Mutations in a minibinder against a Peribacillus GT-D fold glycosyltransferase

The target was a GT-D fold domain-containing glycosyltransferase from Peribacillus.

Target sequence: MRKVFLVGRRSKEAEIVFREQGIQITGSIGLNGYDELIRVQNELLSNQEWEIALISAGIPATILAPRIAKTTQKVAIDFGHALDKILDGEEYKLSDLVKKWNDQFS

Starting binder sequence: NERRIWELVLNNPGFLDDPNDDSPLKVSAPPLGPKKKGKVVTSTVEFPAAEVKKGRVVITRDAVLDDGTKVRNTFTMTRESPGRYRLVIESETN

In silico complex, binder last:
């Protein structure tokens, strides 16, 4: 079982869902924009417990994932806006506001 | 030759199965195994949603370390069922 660290705006919410699926979550941190990249990077560097980082933070994730993989020598996954889809599930499919937001930024 | 394998199962309720979402899943990884001195090597690969939906995507990245060691990282994303994905990273060093 891999030790997972979640990164993203809704990562704290997502901890519960991932743990219910049997995923070992060792921590999570919010990431809402480029101005938080250094703080989040430092947190991931200082925490040696995790083996894989799952990052759902839009464009900032495209910078963070390869950077932390290089500096920590661990696996990092940029999985887009997957946390929103995981959390909203059926509501995500039925919510016009969430769909309009995603379409607007795609 | 050394070969190391890393696996993760992702239960994602429609991320890669969503017909309206073409977002790729991007994986960044070093060679698996003991850390080496010198140049740090990482690979970044993209798994397009459309290709993963067909069942299985395999991507290979090669590198040469500072001491001449050749590394082949193989990234395999397999759709085992709707919403269930297996990522396998295999590192082979020579």
């Amino acid at each position: 079982m891999r030790k997972v660290f979640l990164v993203g705006r809704r990562s704290k919410e997502a901890e519960i869902v991932f743990r219910e699926q049997g995923i070992q979550i060792t921590g999570s941190i919010g990431l809402n924009g480029y101005d938080e990249l250094i703080r989040v990077q430092n947190e991931l560097l200082s925490n040696q417990e995790w083996e894989i980082a799952l990052i759902s933070a839009g464009i900032p994730a495209t910078i963070l994932a390869p950077r932390i993989a290089k500096t920590t020598q661990k696996v990092a996954i940029d999985f887009g806006h997957a946390l929103d889809k995981i959390l909203d599930g059926e509501e995500y499919k039925l919510s016009d506001l969430v769909k309009k937001w995603n379409d607007q930024f795609s | 030759n050394e070969r190391r394998i890393w696996e993760l199962v992702l239960n994602n309720p429609g991320f890669l199965d969503d017909p309206n979402d073409d977002s790729p899943l991007k994986v960044s990884a070093p060679p698996l195994g003991p850390k080496k001195k010198g140049k740090v090597v990482t690979s970044t690969v993209e798994f397009p949603a459309a290709e993963v939906k067909k069942g299985r995507v395999v991507i290979t990245r090669d590198a040469v370390l500072d001491d001449g060691t050749k590394v082949r990282n193989t990234f395999t994303m397999t759709r085992e069922s709707p919403g269930r994905y297996r990522l396998v990273i295999e590192s082979e060093t020579n």

Every judgment of binding here comes from a predicted interface, with structures and outcomes both computed rather than measured.

Step 1. Val9 to Asn: a worse binder, by prediction, than the starting design, which remained the template (the best design so far). Neither side chain made a lasting target contact from this position in the binder's first strand, but neighboring Leu8 lost its packing against target Ile52. Asparagine suits a strand less well than valine and may have unsettled this segment.

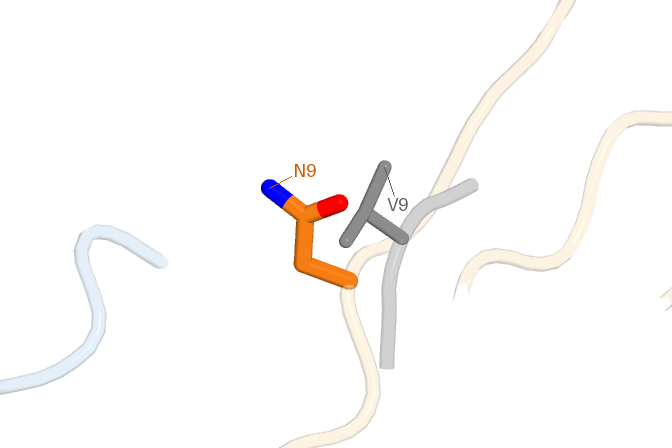
Val9 to Asn, with no target residue near enough to draw; close-ups show old side chains in gray, new ones in orange and target residues in blue. Here and below, any dashes link polar atoms that lie close in one sampled model; some don't hold up in repeat predictions, and the text doesn't count them.

Step 2. Asp18 to Glu and Val41 to Thr, when placed in the template, shifted predicted binding unfavorably and were not kept. In a binder loop, Asp18 had formed a salt bridge with target Lys85, whereas the longer Glu18 only grazed Lys85 and Tyr92. Loop position 41 lost a faint contact with target Gln73. The missing salt bridge was a plausible cause, although neither mutation was tested alone.

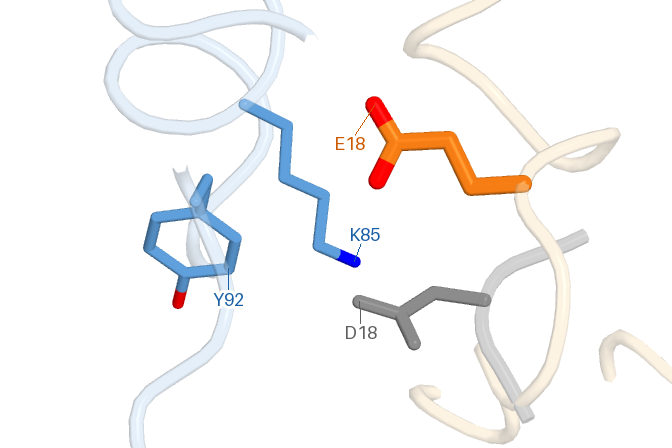
Asp18 to Glu, with target Lys85 and Tyr92.

Step 3. The Val27 to Ile variant was predicted to bind more weakly and was dropped. Both side chains, on the binder's second strand, rested against target Ile77. The binder changed position, however, and its Leu8 left target Ile52, suggesting that the extra methyl group brought no useful new packing.

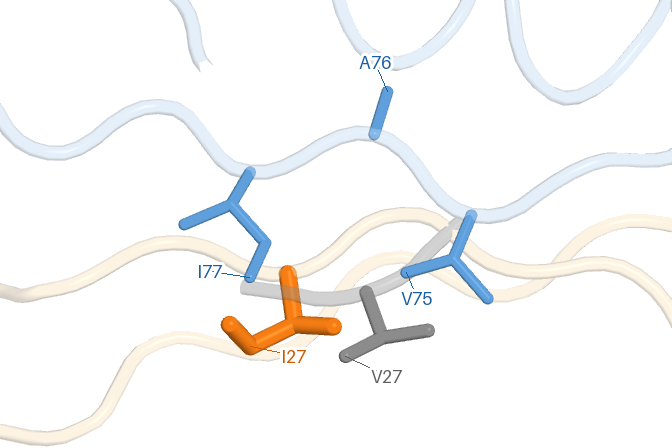
Val27 to Ile, with target Val75, Ala76 and Ile77.

Step 4. With Asp18 to Tyr and Ala29 to Met in place, the binder underperformed the template in the prediction and was discarded. Tyr18 traded the salt bridge to target Lys85 for hydrogen bonds to the backbone of target Gly89 and Tyr92 and packing against Tyr92. Met29, on the second strand, lost alanine's light target contacts, and binder Val27 and Ile89 left target Ile77 and Val75, respectively. The new contacts apparently did not offset these losses.

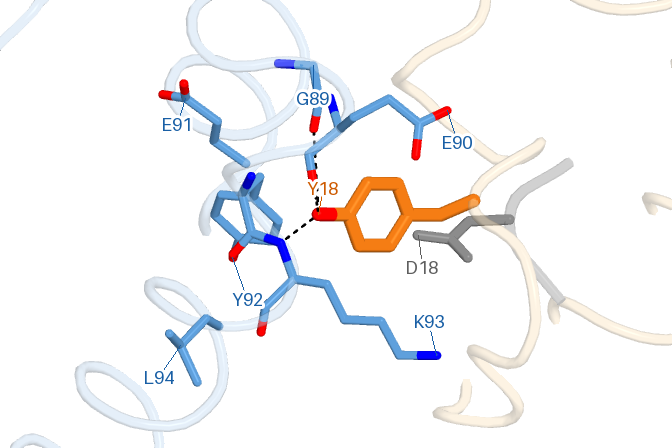
Asp18 to Tyr, with target Gly89 through Leu94 and the old binder overlaid on the new pose.

Step 5. Leu25 to Phe: a much worse binder in the model, and not retained. Like leucine, phenylalanine on the second strand lay against target Ile77 and Phe79, but the binder moved and its Leu8 lost target Ile52. The rigid ring may have fitted this hydrophobic patch less well than a branched aliphatic chain.

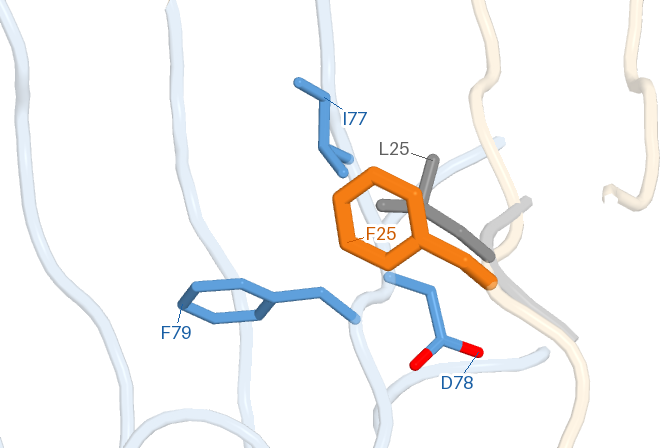
Leu25 to Phe, with target Ile77, Asp78 and Phe79.

Step 6. Val40 to Tyr and Thr42 to Met, introduced together, moved computed binding in an unfavorable direction, so the template stood. Loop residue Tyr40 kept valine's contact with target Gln73 but lost Lys70, while Met42 on the third strand met target Ala69 and Lys70 as threonine had. Binder Lys35 also left target Gln73. Added bulk thus appeared to gain nothing here.

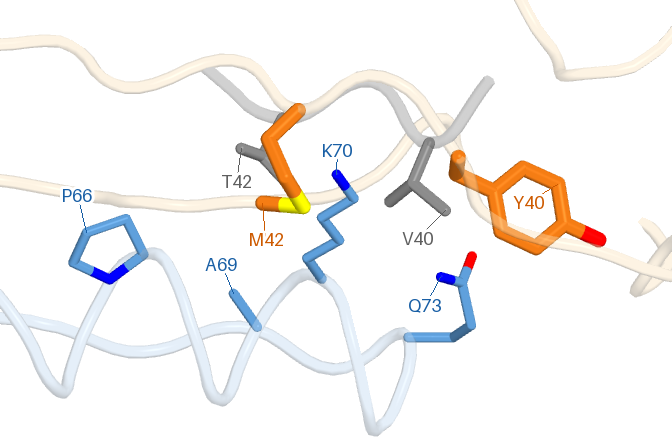
Val40 to Tyr and Thr42 to Met, with target Pro66, Ala69, Lys70 and Gln73.

Step 7. The variant combining Asn11 to Pro and Asp21 to Glu was predicted to bind more strongly and became the template. In the loop after the first strand, Asn11 had only brushed target Gln21, whereas Pro11 nestled against target Val17, Phe18, Gln21 and Ile86. In a later binder loop, Glu21 preserved the salt bridge to target Lys85. The binder resettled, its first strand gaining contacts with target Met1, Arg2 and Ile23. Proline's nonpolar ring plausibly suited its largely hydrophobic surroundings, but the two mutations were not separated.

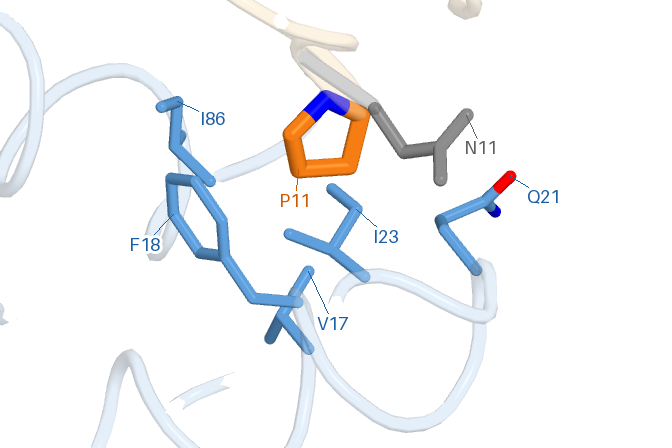
Asn11 to Pro, with target Val17, Phe18, Gln21, Ile23 and Ile86 and the old binder overlaid on the new pose.

Step 8. With Val27 to Ile in place, the binder roughly matched the new template in predicted binding and was not adopted. Position 27 still met target Ile77. As the binder moved, its Glu7 and Leu8 engaged target Arg2 and its Pro11 reached target Leu54, while its Ile5 and Val9 lost their contacts. These exchanges may have balanced out.

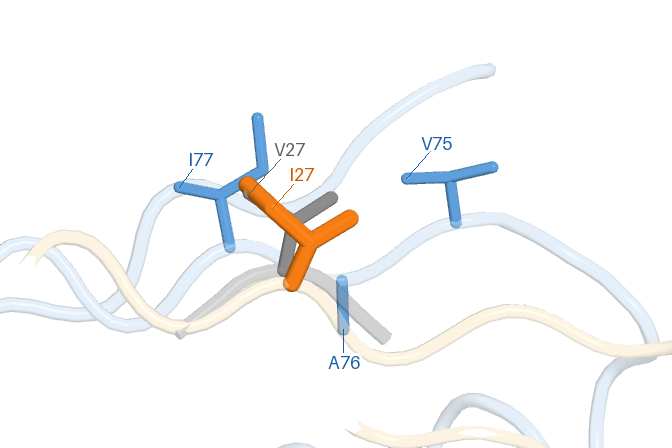
Val27 to Ile, with target Val75, Ala76 and Ile77.

Step 9. Asn12 to Trp with Pro13 to Gln: a predicted loss in binding, and neither was kept. Loop residue Asn12 had lightly touched target Lys85, Ile86 and Gly89, but tryptophan only skimmed Ile86. Gln13, in the binder's first helix, lost proline's faint contact with that same residue. Binder Arg84 also lost a hydrogen bond to the backbone of target Gln21. Either a poorly accommodated indole or the removal of a rigid proline could have contributed.

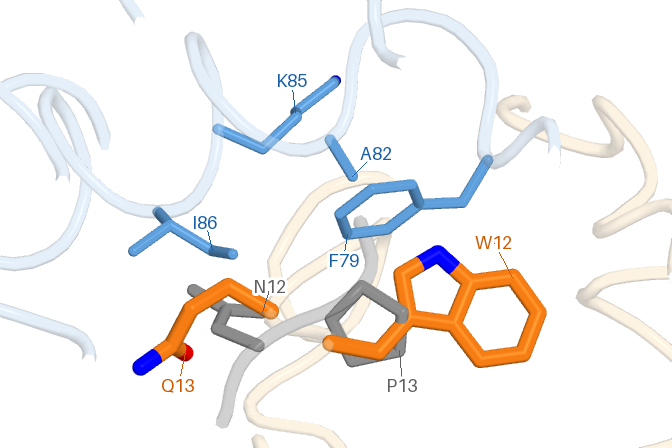
Asn12 to Trp and Pro13 to Gln, with target Phe79, Ala82, Lys85 and Ile86 and the old binder overlaid on the new pose.

Step 10. Pro31 to Ile, when placed in the template, shifted predicted binding favorably and was carried forward. Neither residue held a target contact from this loop. The binder repositioned, with its Glu7 hydrogen bonding to target Arg2 through the backbone, its Leu8 meeting Arg2 and its Pro11 reaching target Leu54, while its Ile5 and Val9 disengaged. The same exchanges had brought no gain in step 8, so the contacts alone did not explain the improvement.

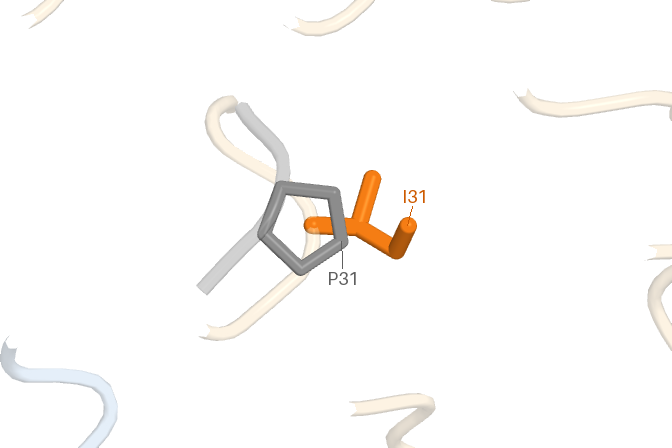
Pro31 to Ile, with no target residue near enough to draw.

Step 11. The Asn12 to Tyr variant bound more weakly in the model and was set aside. In the current template, binder Asn12 lay against target Phe18 and Ile86 and hydrogen bonded to target Gln21. Tyrosine retained only Ile86, suggesting that the compact amide fitted where an aromatic ring could not.

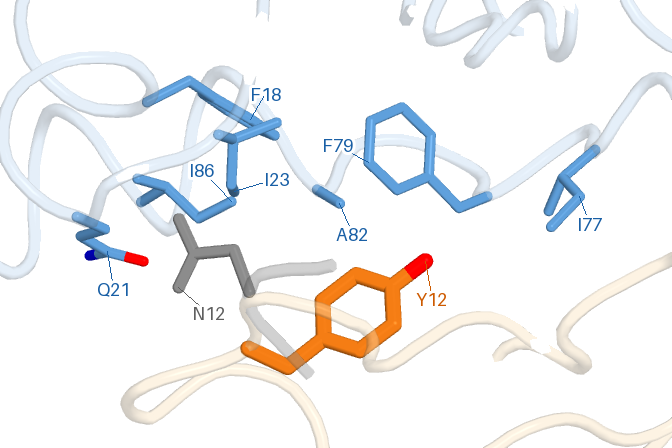
Asn12 to Tyr, with nearby target residues including Phe18, Gln21 and Ile86.

Step 12. With Leu25 to Phe in place, the binder fell far below the template in predicted binding, and leucine stayed. The ring added target Ile77 to the existing Phe79 contact, but binder Ser23 lost its hydrogen bond to target Lys85. As in step 5, the ring seemed to be accommodated at a cost elsewhere.

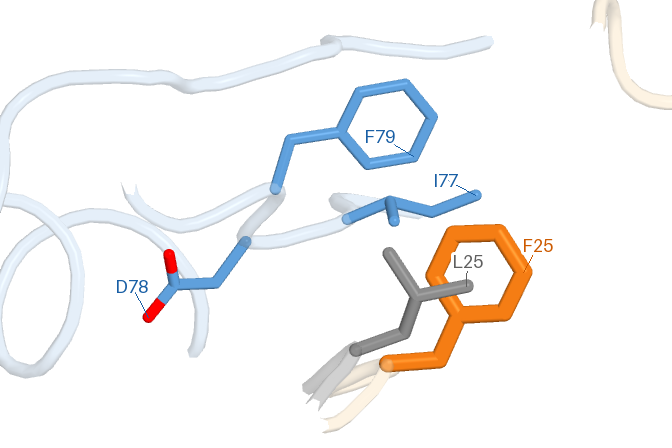
Leu25 to Phe, with target Ile77, Asp78 and Phe79.

Step 13. Arg84 to Lys: a far poorer binder by prediction, and not kept. Neither side chain, on the binder's sixth strand, made a persistent target contact. Binder Trp6, Glu7 and Leu8 all lost target Arg2, although binder Ile5 gained a backbone hydrogen bond to it. Arginine may have supported the first strand indirectly, but the contacts did not show how.

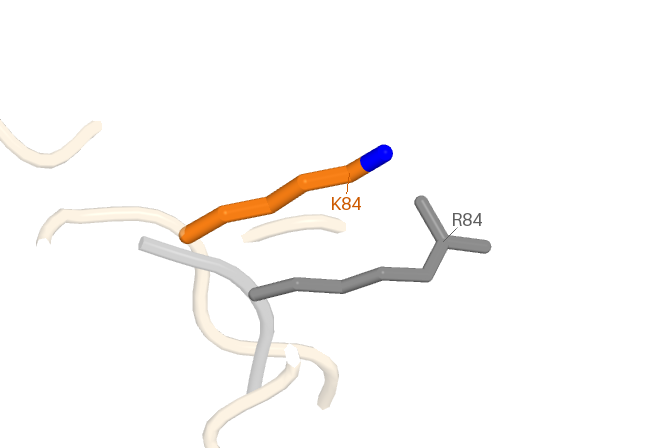
Arg84 to Lys, with no target residue near enough to draw.

Step 14. Ser23 to Gln and Pro82 to Lys, placed together in the template, shifted computed binding sharply for the worse and were discarded. Loop residue Ser23 had hydrogen bonded to target Lys85, while the longer glutamine merely grazed target Gly80 and His81. Loop position 82 stayed clear of the target. Binder Asn12 also lost target Phe18 and Gln21. These losses could account for the decline, though neither mutation was isolated.

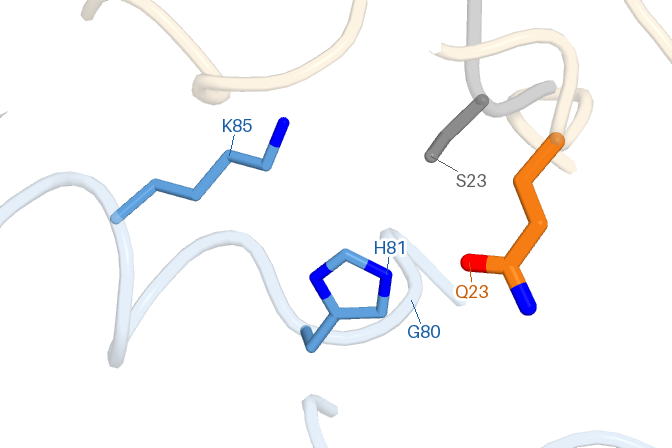
Ser23 to Gln, with target Gly80, His81 and Lys85.

Step 15. All told, the variant with Leu25 to Phe and Val27 to Ile was predicted to bind much more weakly, leaving the template unchanged. Both enlarged side chains gained packing against target Ile77, but the binder moved, and its Leu8, Pro11 and Asn12 lost target Arg2, Leu54 and Phe18, respectively. Phe25 alone had produced a large decline in step 12 and was the likelier cause.

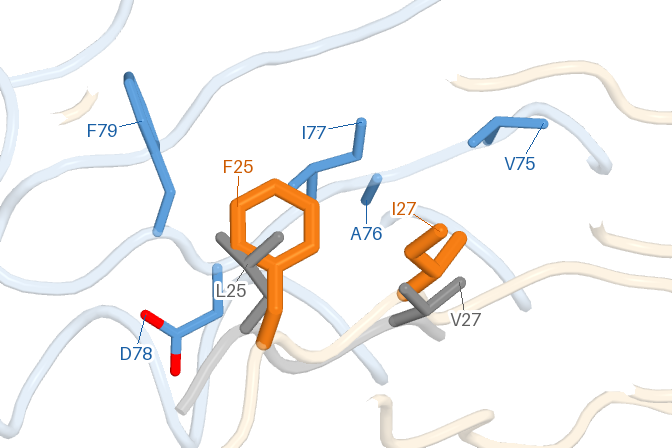
Leu25 to Phe and Val27 to Ile, with target Val75 through Phe79.

Step 16. With Asn12 to Ser in place, the binder greatly underperformed the template in the model and was dropped. Serine kept none of asparagine's contacts with target Phe18, Gln21 and Ile86, and binder Phe15 also left Ile86. Taken with the aromatic variants, this suggested that the site needed asparagine's particular reach and hydrogen bonding, not simply a small polar residue.

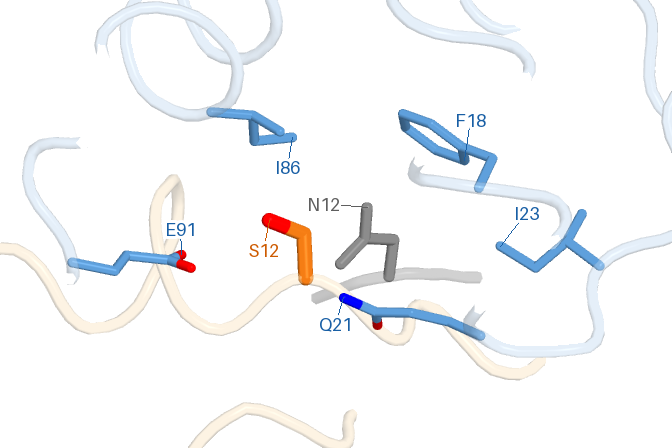
Asn12 to Ser, with nearby target residues including Phe18, Gln21 and Ile86.

Step 17. Asp22 to Tyr: a much weaker predicted binder, which was not retained. Neither residue engaged the target from this loop, yet the binder was displaced, its Pro11 leaving target Leu54 and its Asn12 leaving target Phe18 and Gln21. Aspartate often stabilizes turns and may have shaped the loop carrying binder Glu21 and Ser23.

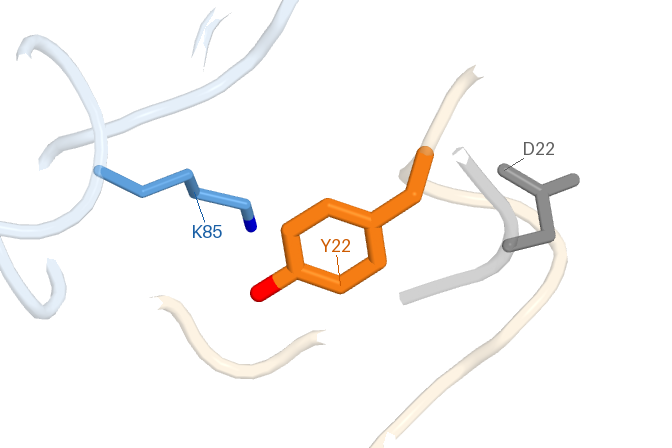
Asp22 to Tyr, with target Lys85.

Step 18. Asp22 to Tyr and Leu25 to Phe, when combined in the template, lowered predicted binding steeply and were not kept. Tyr22 again stayed off the target, while position 25 exchanged target Phe79 for Ile77. The repositioned binder gained some contacts, but its Trp6, Glu7 and Leu8 lost target Val75, Arg2 and Ile52, respectively. Each mutation had been strongly unfavorable alone, and neither rescued the other.

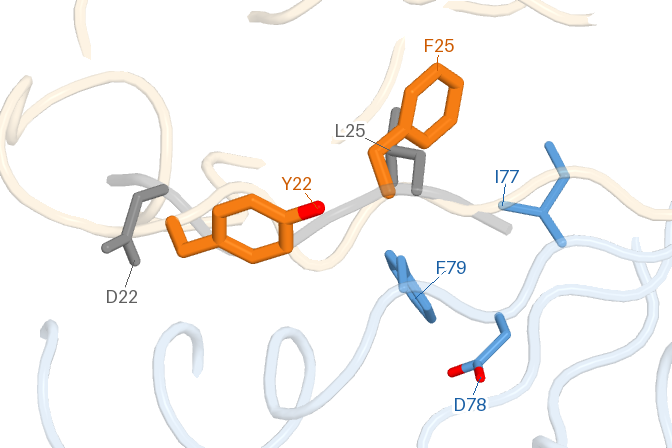
Asp22 to Tyr and Leu25 to Phe, with target Ile77, Asp78 and Phe79.

Step 19. The variant carrying Glu7 to Trp and Thr44 to Phe was computed to bind far more weakly, and the template was retained. On the first strand, Trp7 lay against target Met1 but lacked the backbone hydrogen bond to target Arg2. On the third, Phe44 made firmer contact with target Pro66 than threonine had. Binder Phe15 lost target Ile86 and binder Ser23 lost target Lys85, so the added aromatic packing apparently did not repay the wider disruption.

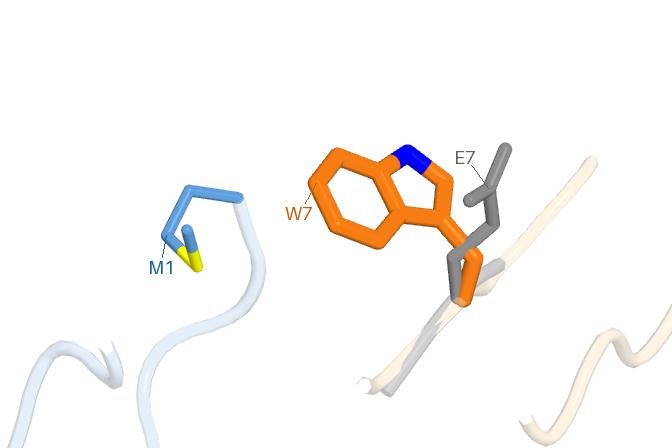
Glu7 to Trp, with target Met1 and the old binder overlaid on the new pose.

The best design overall came from step 10 and carried Asn11 to Pro, Asp21 to Glu and Pro31 to Ile. It was predicted to bind far better than the starting design, with a confidently modelled interface.

Final binder sequence: NERRIWELVLPNPGFLDDPNEDSPLKVSAPILGPKKKGKVVTSTVEFPAAEVKKGRVVITRDAVLDDGTKVRNTFTMTRESPGRYRLVIESETN

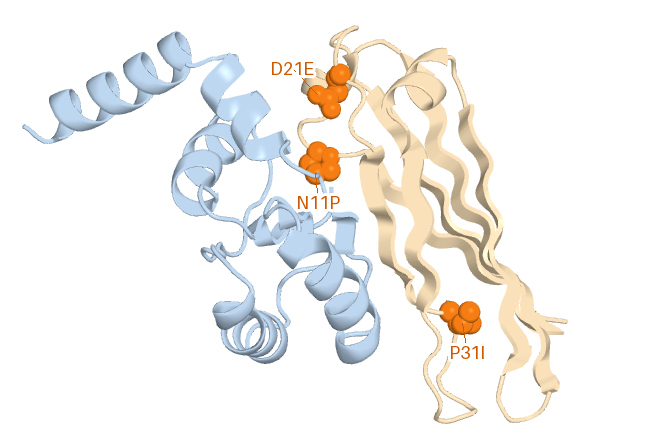
The final complex, with the target in pale blue, the binder in pale orange and side chains that differ from the start as orange spheres.

The predictions favored a binder whose second strand paired with the target's, through backbone hydrogen bonds from binder Lys26 to target Asp78 and binder Ser28 to target Ala76. Nonpolar side chains flanked this pairing: binder Trp6 and Ile89 on target Val75, Leu8 on target Ile52, Pro11 on target Ile23 and Leu54, and Phe15 and Leu25 on target Phe79. Binder Pro30, Lys35, Val40 and Thr42 covered the target's surface from Ala69 to Lys74. The favored polar contacts were a backbone hydrogen bond from binder position 7 to target Arg2, asparagine at binder position 12 facing target Gln21, and an acid at binder position 21 with serine at 23 facing target Lys85.

The predictions disfavored phenylalanine at binder position 25 and aromatic residues or serine at 12, and they gave no reason to enlarge Val27. Away from direct contact, they preferred isoleucine to proline at binder position 31 and favored keeping binder Val9, Asp22 and Arg84. Larger side chains that added local packing while loosening contacts elsewhere were repeatedly predicted to weaken binding.